The target is an IRS-type PTB domain-containing protein from Unionidae: MSDGYYDKLEEEEADERHDGCDLHLSKKRAIEELHNKKSQQFKLEKELLKIKKEIKNIDRVLVQSSKESSTLYDVRIVETEASSRLNLNGMYSLHVDQDSLTIKDILSDQSIYWQPYRSVKRFGVDEMNDKHVFILQVDGKSSTNTDEFRFKTARAAELCEHVSHLCYMAAALRTNRISQC

The starting antibody Fv, with its heavy chain (HC) and light chain (LC) each numbered sequentially, is: VH: QVQLPESGPRLVKPSETLSLTCSVSGESISNYKYFWTWIRQHPGKGLEWIGNIYSSGRTVYSPSLKTRLTISIDTSKNQFYLRLNSATAADTAVYYCARFYWPNHINFNPDEKYAVWGQGTTVTVSS VL: DIVMTQSPLSLPVTPGEPASISCRSSQSLERFDGSSLLDWYLQKPGQSPQLLIYLASNRESGVPDRFSGSGSGTYFTLKISRVEAEDVGVYYCMQSAQPPPTFGQGTKVEIK

A model of the two together, with the target as the first chain:
């Protein structure tokens, strides 16, 4: 066993040895132990650095993946008459793709509710109460009434711009399809 | 009061790039409710839409210009830009920048200006 | 592209009398919320276009009440109840119902 024993500060502790017998580690053993512990420390520091680099790389991948997911928004659904009717409570993914808006189960990615952009009447951020709430008003599927959904997300302003853009583009795609037939 | 002055070279040589800047004052260009627009008017002709950009960088381009057209935005400078590559005499026009307020927004305020236009800048493409 | 056709293309007017300009679109401008995405602009001599009417019938802030818009679908009208000298210029209708936004040819209003 070559773990470290004493130099100046440690000599003050070693001078307090009780029995005066040389039952304690020799100076040679103490030096060997110190060397082994320093070697172990160096190995562990090297492994720690490797692990820190791996964590940093994983974080970069996660950040890049989040930025590349320009069509999925993690949202908490704020209760409305429509969300209650559909039993929507808690966290969901709102998928904003070229053709439709889709509420998906956040874990399974299963589509729960969808609407085409042509069904969107009004939308916006709830500026008066919570700037992180996106409000979406669509035609009700089973009635002539308007269904309203409220989605809490830090990306509410971005989501609003995205829906605006796709509603506008959806009009053009319909026209092009009709014109070409 | 919102103002949208256009700036850039008034004379562009054929085959070169037409570049314009719209400087926005009186409001932030980073407003999610607005889209920022380039429109041009050929001599003695009507108005022609060029393209739109949102503060996020999302764009919609005129199909006839799309292959030569880039619209970009710099929110830190409160500016958006027009670049039209391979300019020809047919690109000679007065160029306007404008801001529009999409009316389907739940926060639409009829007392706020629905559209704001710049004063226009004349660009001539000739040798 | 949606073609916008204005009539008349030239409109000489006498101050104090009414004027009317029509705009016809090749396709419906009605959105799914029932509004028509049709705007009216006045371009006074040497100036940029100035919005008068948005969504077919809404006056923009600061526009005199002698200007009114009406219509829906594919046919729209701008009316000036009593023309004033400051109303001279070129009037344009514009659709933003779908890209590309398009303009009518313009109606030149001038004092006769």
């Amino acid at each position: 066993m070559s773990d470290g024993y004493y130099d100046k500060l440690e000599e003050e502790e070693a001078d307090e040895r009780h029995d005066g017998c040389d039952l304690h580690l020799s100076k040679k053993r103490a030096i060997e132990e110190l060397h082994n512990k320093k070697s172990q420390q160096f190995k562990l520091e090297k492994e720690l650095l490797k692990i820190k680099k791996e964590i940093k790389n994983i974080d970069r991948v996660l950040v890049q993946s989040s930025k590349e997911s320009s069509t999925l928004y993690d949202v908490r659904i704020v209760e409305t008459e429509a969300s209650s009717r559909l039993n929507l409570n808690g966290m969901y993914s709102l998928h904003v793709d070229q053709d439709s808006l889709t509420i998906k189960d956040i874990l399974s990615d299963q589509s729960i509710y969808w609407q085409p952009y042509r069904s969107v009447k009004r939308f916006g951020v709830d500026e008066m109460n919570d700037k992180h709430v996106f409000i979406l008003q669509v035609d009700g599927k089973s009635s002539t009434n308007t269904d309203e959904f409220r989605f809490k997300t830090a990306r509410a302003a971005e989501l609003c711009e995205h829906v605006s853009h796709l509603c506008y583009m959806a009009a053009a795609l319909r026209t092009n399809r009709i014109s070409q037939c | 009061q919102v103002q949208l002055p256009e700036s850039g070279p008034r004379l562009v040589k054929p085959s070169e790039t037409l570049s314009l800047t719209c400087s926005v004052s009186g409001e932030s260009i980073s407003n999610y409710k607005y889209f920022w627009t380039w429109i041009r008017q050929h001599p003695g002709k009507g108005l022609e839409w060029i393209g739109n950009i949102y503060s996020s960088g999302r764009t919609v381009y005129s199909p006839s210009l799309k292959t030569r057209l880039t619209i970009s935005i710099d929110t830190s400078k409160n500016q958006f830009y027009l670049r039209l590559n391979s300019a020809t005499a047919a690109d000679t026009a007065v160029y306007y920048c404008a801001r529009f307020y999409w009316p389907n927004h739940i926060n639409f305020n009829p007392d706020e200006k629905y559209a704001v236009w710049g004063q226009g800048t004349t660009v001539t493409v000739s040798s | 592209d949606i073609v916008m056709t204005q009539s008349p293309l030239s409109l000489p007017v006498t101050p104090g009398e009414p004027a009317s300009i029509s705009c016809r679109s090749s396709q419906s401008l009605e959105r799914f919320d029932g509004s028509s995405l049709l705007d009216w602009y006045l371009q006074k001599p040497g100036q940029s276009p100035q919005l008068l009417i948005y969504l077919a019938s809404n006056r923009e802030s600061g526009v005199p009440d002698r200007f009114s818009g009406s219509g829906s679908g594919t046919y729209f009208t701008l009316k000036i109840s009593r023309v004033e000298a400051e109303d001279v210029g070129v009037y344009y209708c514009m659709q933003s119902a779908q890209p590309p936004p398009t303009f009518g040819q313009g109606t030149k209003v001038e004092i006769k």

Every structure and outcome here is a computer prediction of the interface, with no laboratory measurement behind it.

Problem: What does HC p.Tyr54His do in CDR-H2?

Solution: It is predicted to weaken binding. HC Tyr54 lies against Glu161, Ser164 and His165 on a target helix and hydrogen-bonds to Ser164. Histidine keeps only the His165 contact, probably because it lacks the reach of tyrosine's ring and hydroxyl. The starting design remains the parent.

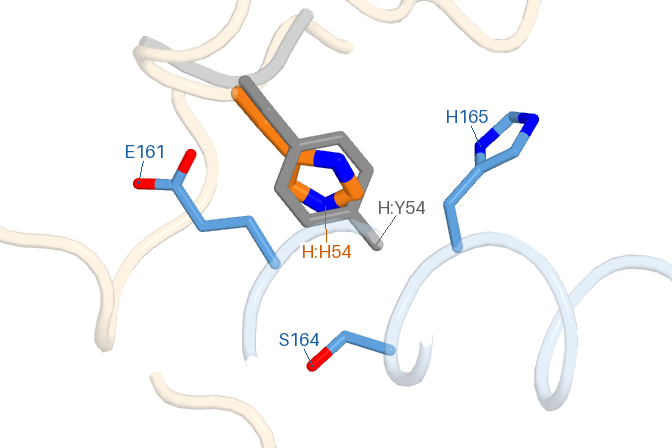
HC p.Tyr54His beside target Glu161, Ser164 and His165, with the old side chain gray, the new one orange and target residues blue. Dashes in these pictures mark polar contacts in a single prediction; the discussion ignores those that don't recur across predictions.

Problem: How does HC p.Trp102Tyr fare in CDR-H3?

Solution: Predicted binding is about the same, and the parent stays. Tyrosine rests on target Phe123 and Ser164 just as tryptophan does, although LC Gln98 loses its hydrogen bond to target Thr175. Either aromatic ring seems able to fill this space between strand and helix.

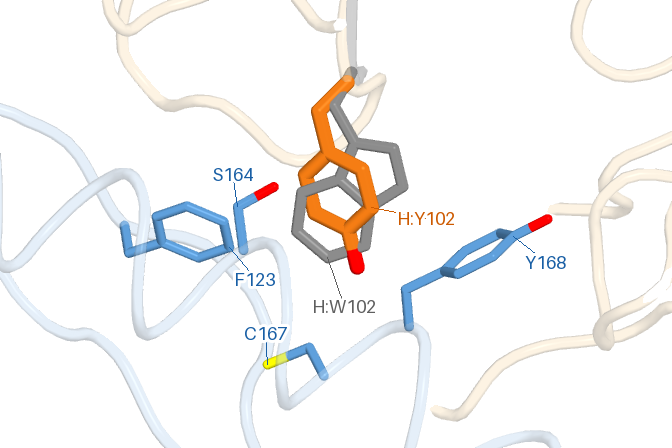
HC p.Trp102Tyr with target Phe123, Ser164, Cys167 and Tyr168.

Problem: What follows from HC p.Tyr32His in CDR-H1?

Solution: The result is a predicted loss. HC Tyr32 contacts target Val125, Glu127, Ala157, Cys160 and Glu161, and hydrogen-bonds to Glu127. Histidine preserves all of this except the Ala157 contact, suggesting that a smaller, more polar ring fills the site less well.

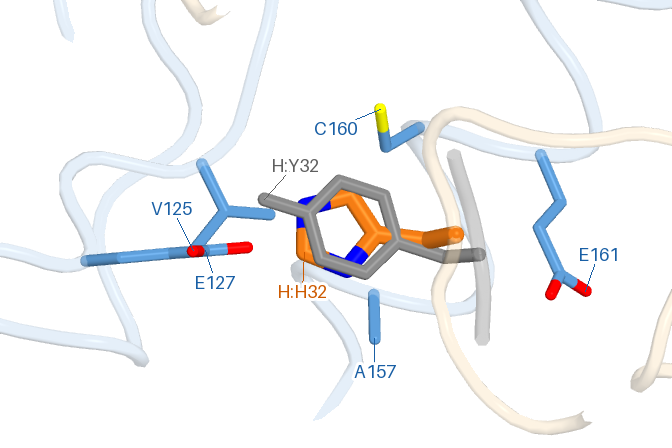
HC p.Tyr32His with target Val125, Glu127, Ala157, Cys160 and Glu161.

Problem: And HC p.Tyr32Arg, at the same position?

Solution: This brings a large predicted loss, with no reliable placement of the antibody on the target. Target Glu127 and Glu161 might seem to invite a positive charge, but arginine probably cannot replace the ring's fit against Val125, Ala157 and Cys160.

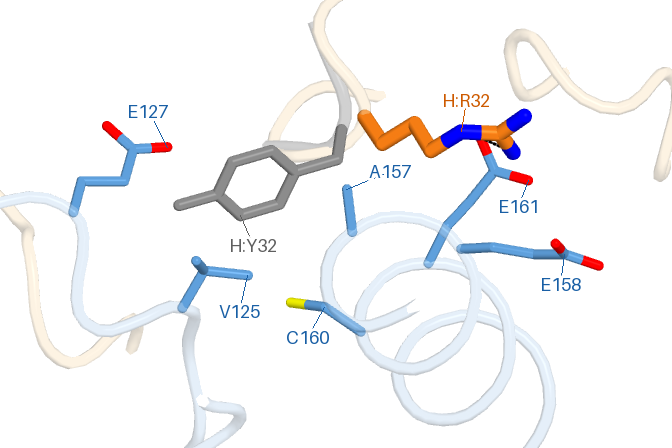
HC p.Tyr32Arg with target Val125, Glu127, Ala157, Glu158, Cys160 and Glu161.

Problem: What about the aliphatic side chain of HC p.Tyr32Ile?

Solution: It is predicted to weaken binding sharply, and the binding geometry becomes uncertain. Isoleucine is short and branched and cannot hydrogen-bond to target Glu127 as tyrosine does, so hydrophobicity alone appears insufficient here.

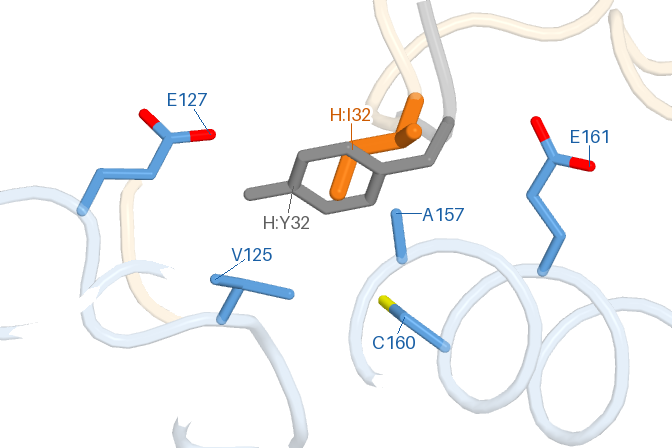
HC p.Tyr32Ile with target Val125, Glu127, Ala157, Cys160 and Glu161.

Problem: What happens with LC p.Pro99His in CDR-L3?

Solution: There is no clear predicted change, so proline stays. The antibody shifts, and histidine meets target Met169 where proline lay against Tyr168 and Ala172. HC Tyr54 loses its hydrogen bond to target Ser164, and LC Gln98 lets go of target Ala171 and Thr175. The contacts do not explain why these losses cost so little.

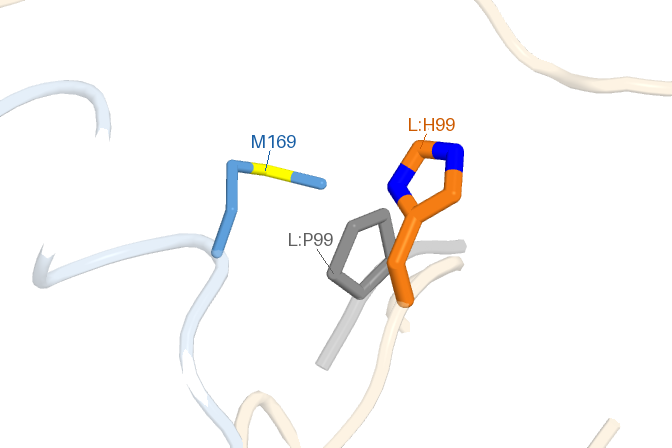
LC p.Pro99His near target Met169, with the old binder overlaid on the new pose.

Problem: How does HC p.Asn107Ser affect the CDR-H3 contacts?

Solution: The variant shows a predicted loss. HC Asn107 hydrogen-bonds to the backbone of target Val125 and leans on Glu127, whereas serine, probably too short, only grazes them. HC His105 gains a contact with target Gly124, but LC Gln98 loses one with target Ala171.

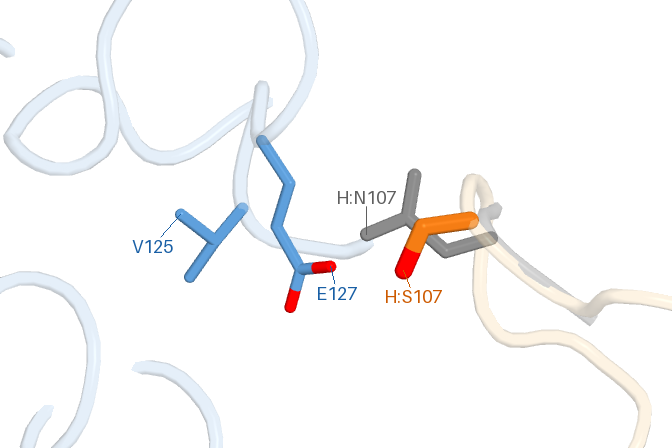
HC p.Asn107Ser with target Val125 and Glu127.

Problem: What comes of enlarging a CDR-L1 ring with LC p.Phe32Trp?

Solution: The mutation is predicted to weaken binding. Phenylalanine sits against target Arg118 and Lys121, while tryptophan keeps Lys121 and trades Arg118 for Val120. HC Val60 also loses touch with target Tyr168, so the bulkier ring may disturb the fit beyond its own site.

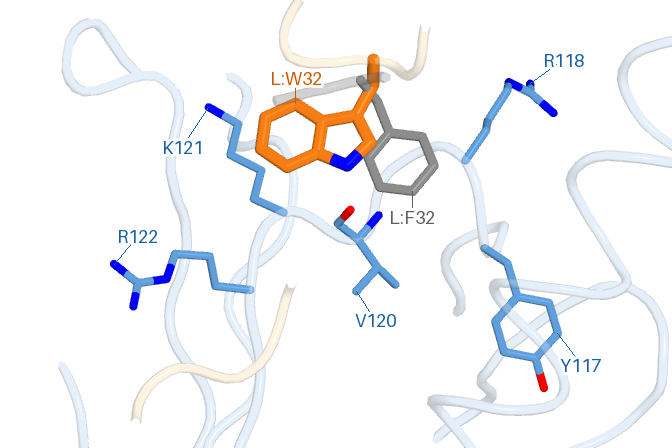
LC p.Phe32Trp with target Tyr117, Arg118, Val120, Lys121 and Arg122.

Problem: What is the effect of LC p.Pro99Glu?

Solution: A large predicted loss follows, and no dependable pose emerges. Proline offers a nonpolar surface to target Tyr168 and Ala172. Since histidine is tolerated, losing proline is unlikely to be the whole cause, and a negative charge against this nonpolar patch is the likelier problem.

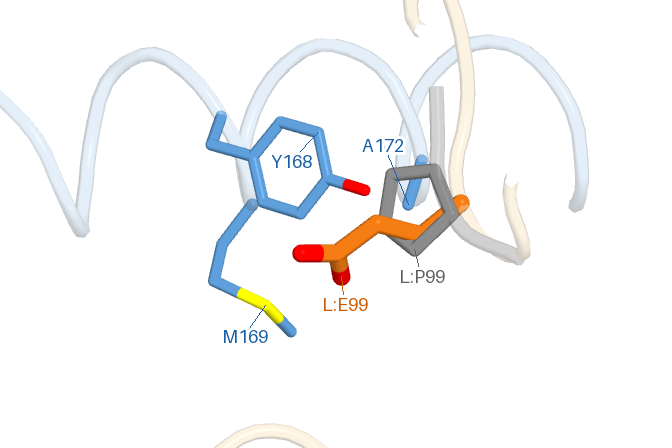
LC p.Pro99Glu overlaid on the parent's pose, with target Tyr168, Met169 and Ala172.

Problem: What does HC p.His105Val do in CDR-H3?

Solution: It gives a predicted loss. Histidine rests on target Phe123, while valine makes only glancing contact with Arg122 and Phe123. LC Asp33 picks up target Arg122, but HC Tyr54 loses its hydrogen bond to target Ser164. A small, wholly nonpolar side chain seems a poor match for this spot.

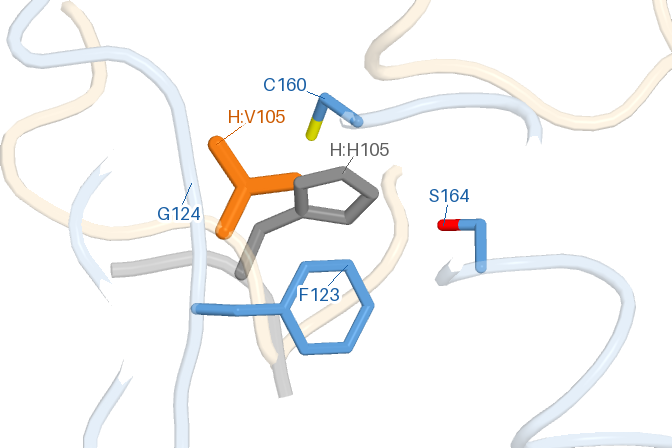
HC p.His105Val with target Phe123, Gly124, Cys160 and Ser164.

Problem: How does HC p.Tyr32Lys compare with the parent?

Solution: It is predicted to weaken binding greatly, leaving no trustworthy pose. A flexible, charged chain replaces the ring that spans target Val125 to Glu161. Histidine, the only aromatic replacement tried, does the least harm at this position, which suggests a need for a flat ring with a polar group for target Glu127.

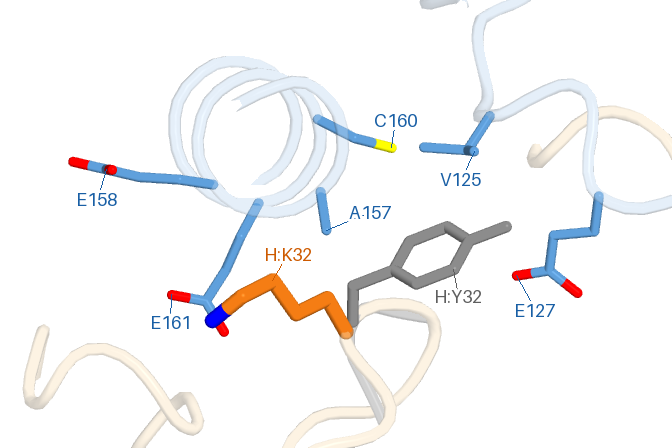
HC p.Tyr32Lys with target Val125, Glu127, Ala157, Glu158, Cys160 and Glu161.

Problem: What happens when HC p.Arg58Glu reverses a charge in CDR-H2?

Solution: The predicted loss is large, and the complex has no convincing arrangement. HC Arg58 hydrogen-bonds to target His162 and lies along His162 and His165. Glutamate is shorter and may also be repelled by nearby target Glu158 and Glu161.

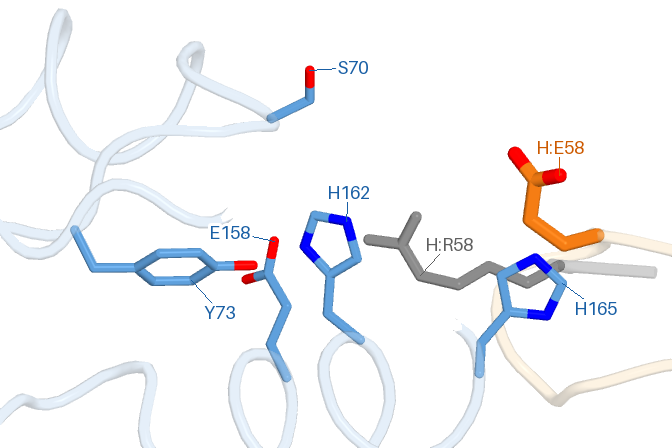
HC p.Arg58Glu with target Ser70, Tyr73, Glu158, His162 and His165.

Problem: What about HC p.His105Thr?

Solution: This is a predicted gain, and the variant becomes the parent. Like valine, threonine gives up histidine's packing on target Phe123 and only brushes Arg122 and Phe123. Elsewhere, the HC Thr59 backbone gains a hydrogen bond to target His165, HC Trp102 reaches target Glu161, and HC Tyr32 loses target Cys160. Threonine and valine have nearly the same shape, so the hydroxyl may help the loop settle, though its direct contacts do not explain the difference.

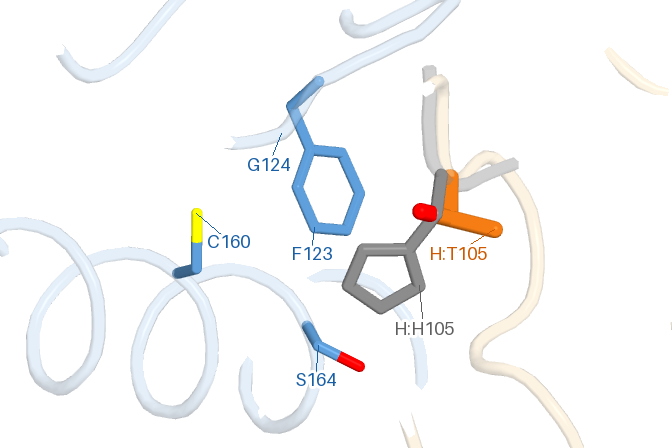
HC p.His105Thr with target Phe123, Gly124, Cys160 and Ser164.

Problem: On this parent, what does LC p.Arg31Tyr do in CDR-L1?

Solution: It is predicted to strengthen binding and is carried forward alongside HC p.His105Thr. Arginine has no stable target contact, and tyrosine lightly touches Cys167, Tyr168, Ala171 and Arg174. Neighbouring LC Phe32 gains target Tyr117 and Cys167 while giving up its packing on Lys121. HC Asn104 gains target Arg122, and LC Gln98 loses target Ala171. The benefit may come from reseating the loop and removing a positive charge near target Arg174.

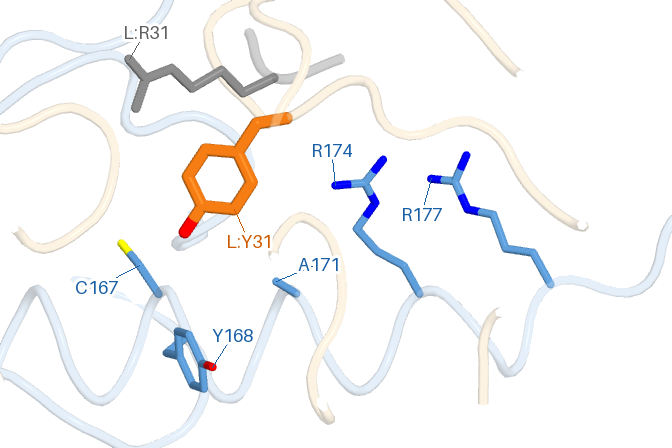
LC p.Arg31Tyr with target Cys167, Tyr168, Ala171, Arg174 and Arg177.

Problem: How does LC p.Gln98His fare in CDR-L3?

Solution: Predicted binding is essentially unchanged, and glutamine stays. In the current parent it lies against target Ala172 and Arg174, whereas histidine just skims Ala171 and Arg174. A new hydrogen bond from the LC Ala97 backbone to target Arg174 may make up for the looser packing.

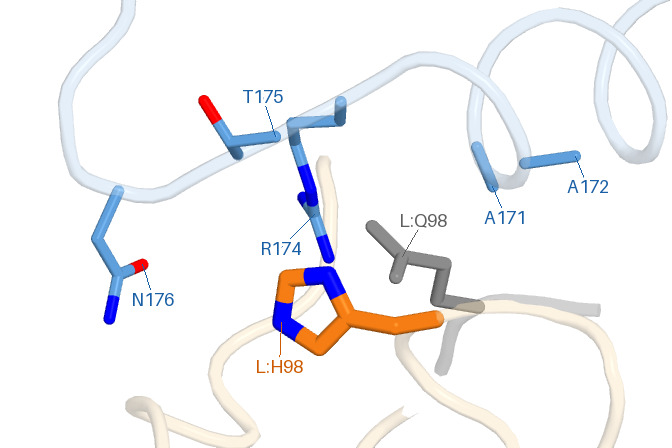
LC p.Gln98His with target Ala171, Ala172, Arg174, Thr175 and Asn176.

Problem: What follows from HC p.Asn104Lys in CDR-H3?

Solution: The outcome is a large predicted loss. HC Asn104 hydrogen-bonds to the backbone of target Lys121, packs against Lys121 and Arg122, and pairs backbone to backbone with Phe123. Lysine keeps only that pairing. HC Thr59 also loses its bond to target His165, and HC Trp102 leaves target Cys160 and Ser164. A longer, positive side chain beside two basic residues plausibly unsettles the loop.

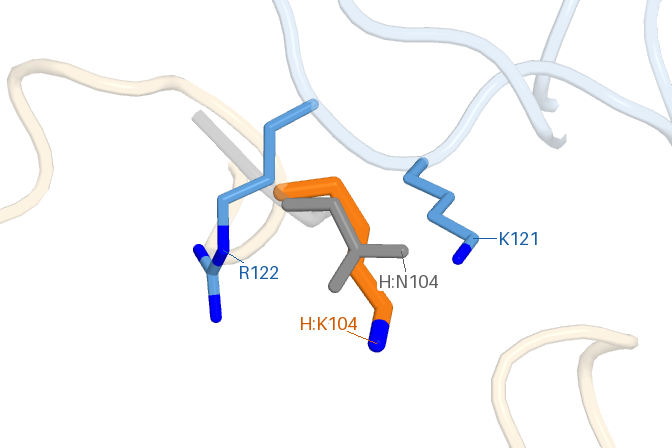
HC p.Asn104Lys with target Lys121 and Arg122.

Problem: What does LC p.Glu30Gln change in CDR-L1?

Solution: It makes no appreciable difference to predicted binding, and the parent is retained. LC Glu30 hydrogen-bonds through its backbone to target Arg174, while glutamine has no lasting target contact. Neither that bond nor the negative charge appears essential.

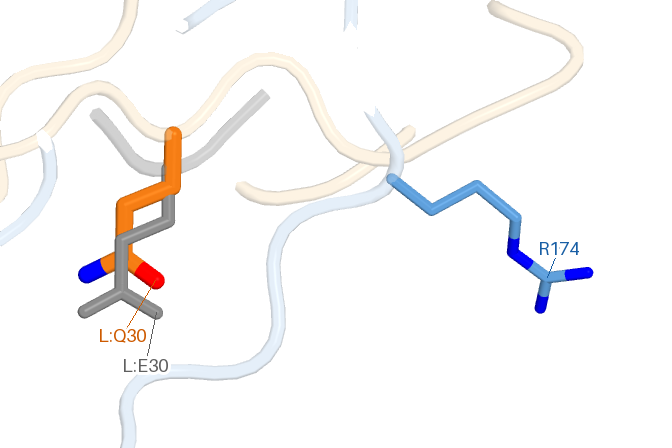
LC p.Glu30Gln with target Arg174.

The best design overall carries HC p.His105Thr and LC p.Arg31Tyr. It shows a large predicted gain over the start, although its modelled interface is only moderately confident. Its sequence is: VH: QVQLPESGPRLVKPSETLSLTCSVSGESISNYKYFWTWIRQHPGKGLEWIGNIYSSGRTVYSPSLKTRLTISIDTSKNQFYLRLNSATAADTAVYYCARFYWPNTINFNPDEKYAVWGQGTTVTVSS VL: DIVMTQSPLSLPVTPGEPASISCRSSQSLEYFDGSSLLDWYLQKPGQSPQLLIYLASNRESGVPDRFSGSGSGTYFTLKISRVEAEDVGVYYCMQSAQPPPTFGQGTKVEIK

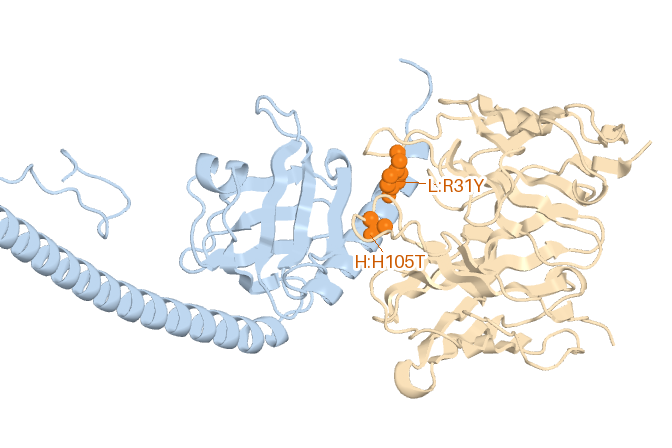
The final complex, with the target pale blue, the binder pale orange and the side chains that differ from the start as orange spheres.

Problem: What does this target want from a binder?

Solution: The predictions favor a binder that grips both the target strand from Lys121 to Val125 and the helix from Ala157 to Arg174. Along the strand, HC Asn104 and Ile106 pair with the backbone of target Phe123, while asparagines at HC 104 and 107 supply neutral amides for further bonds to the target backbone. Threonine is preferred at HC 105, and either tryptophan or tyrosine serves at HC 102.

On the helix, the predictions favor tyrosine at HC 32, which also bonds to target Glu127, tyrosine at HC 54 for target Ser164, and arginine at HC 58 for target His162 and His165. HC Ser55 and Ser56 bond to target Glu161, though neither is varied here. The light chain does best with tyrosine at LC 31 and phenylalanine at LC 32, near target Cys167 and Ala171, and with an uncharged residue at LC 99. LC 30 and 98 each tolerate the one polar replacement tried.

The changes to avoid, by these predictions, are losing the ring at HC 32, placing a negative charge at HC 58 or LC 99, and putting lysine at HC 104. Smaller penalties come with histidine at HC 32 or 54, valine at HC 105, serine at HC 107 and tryptophan at LC 32.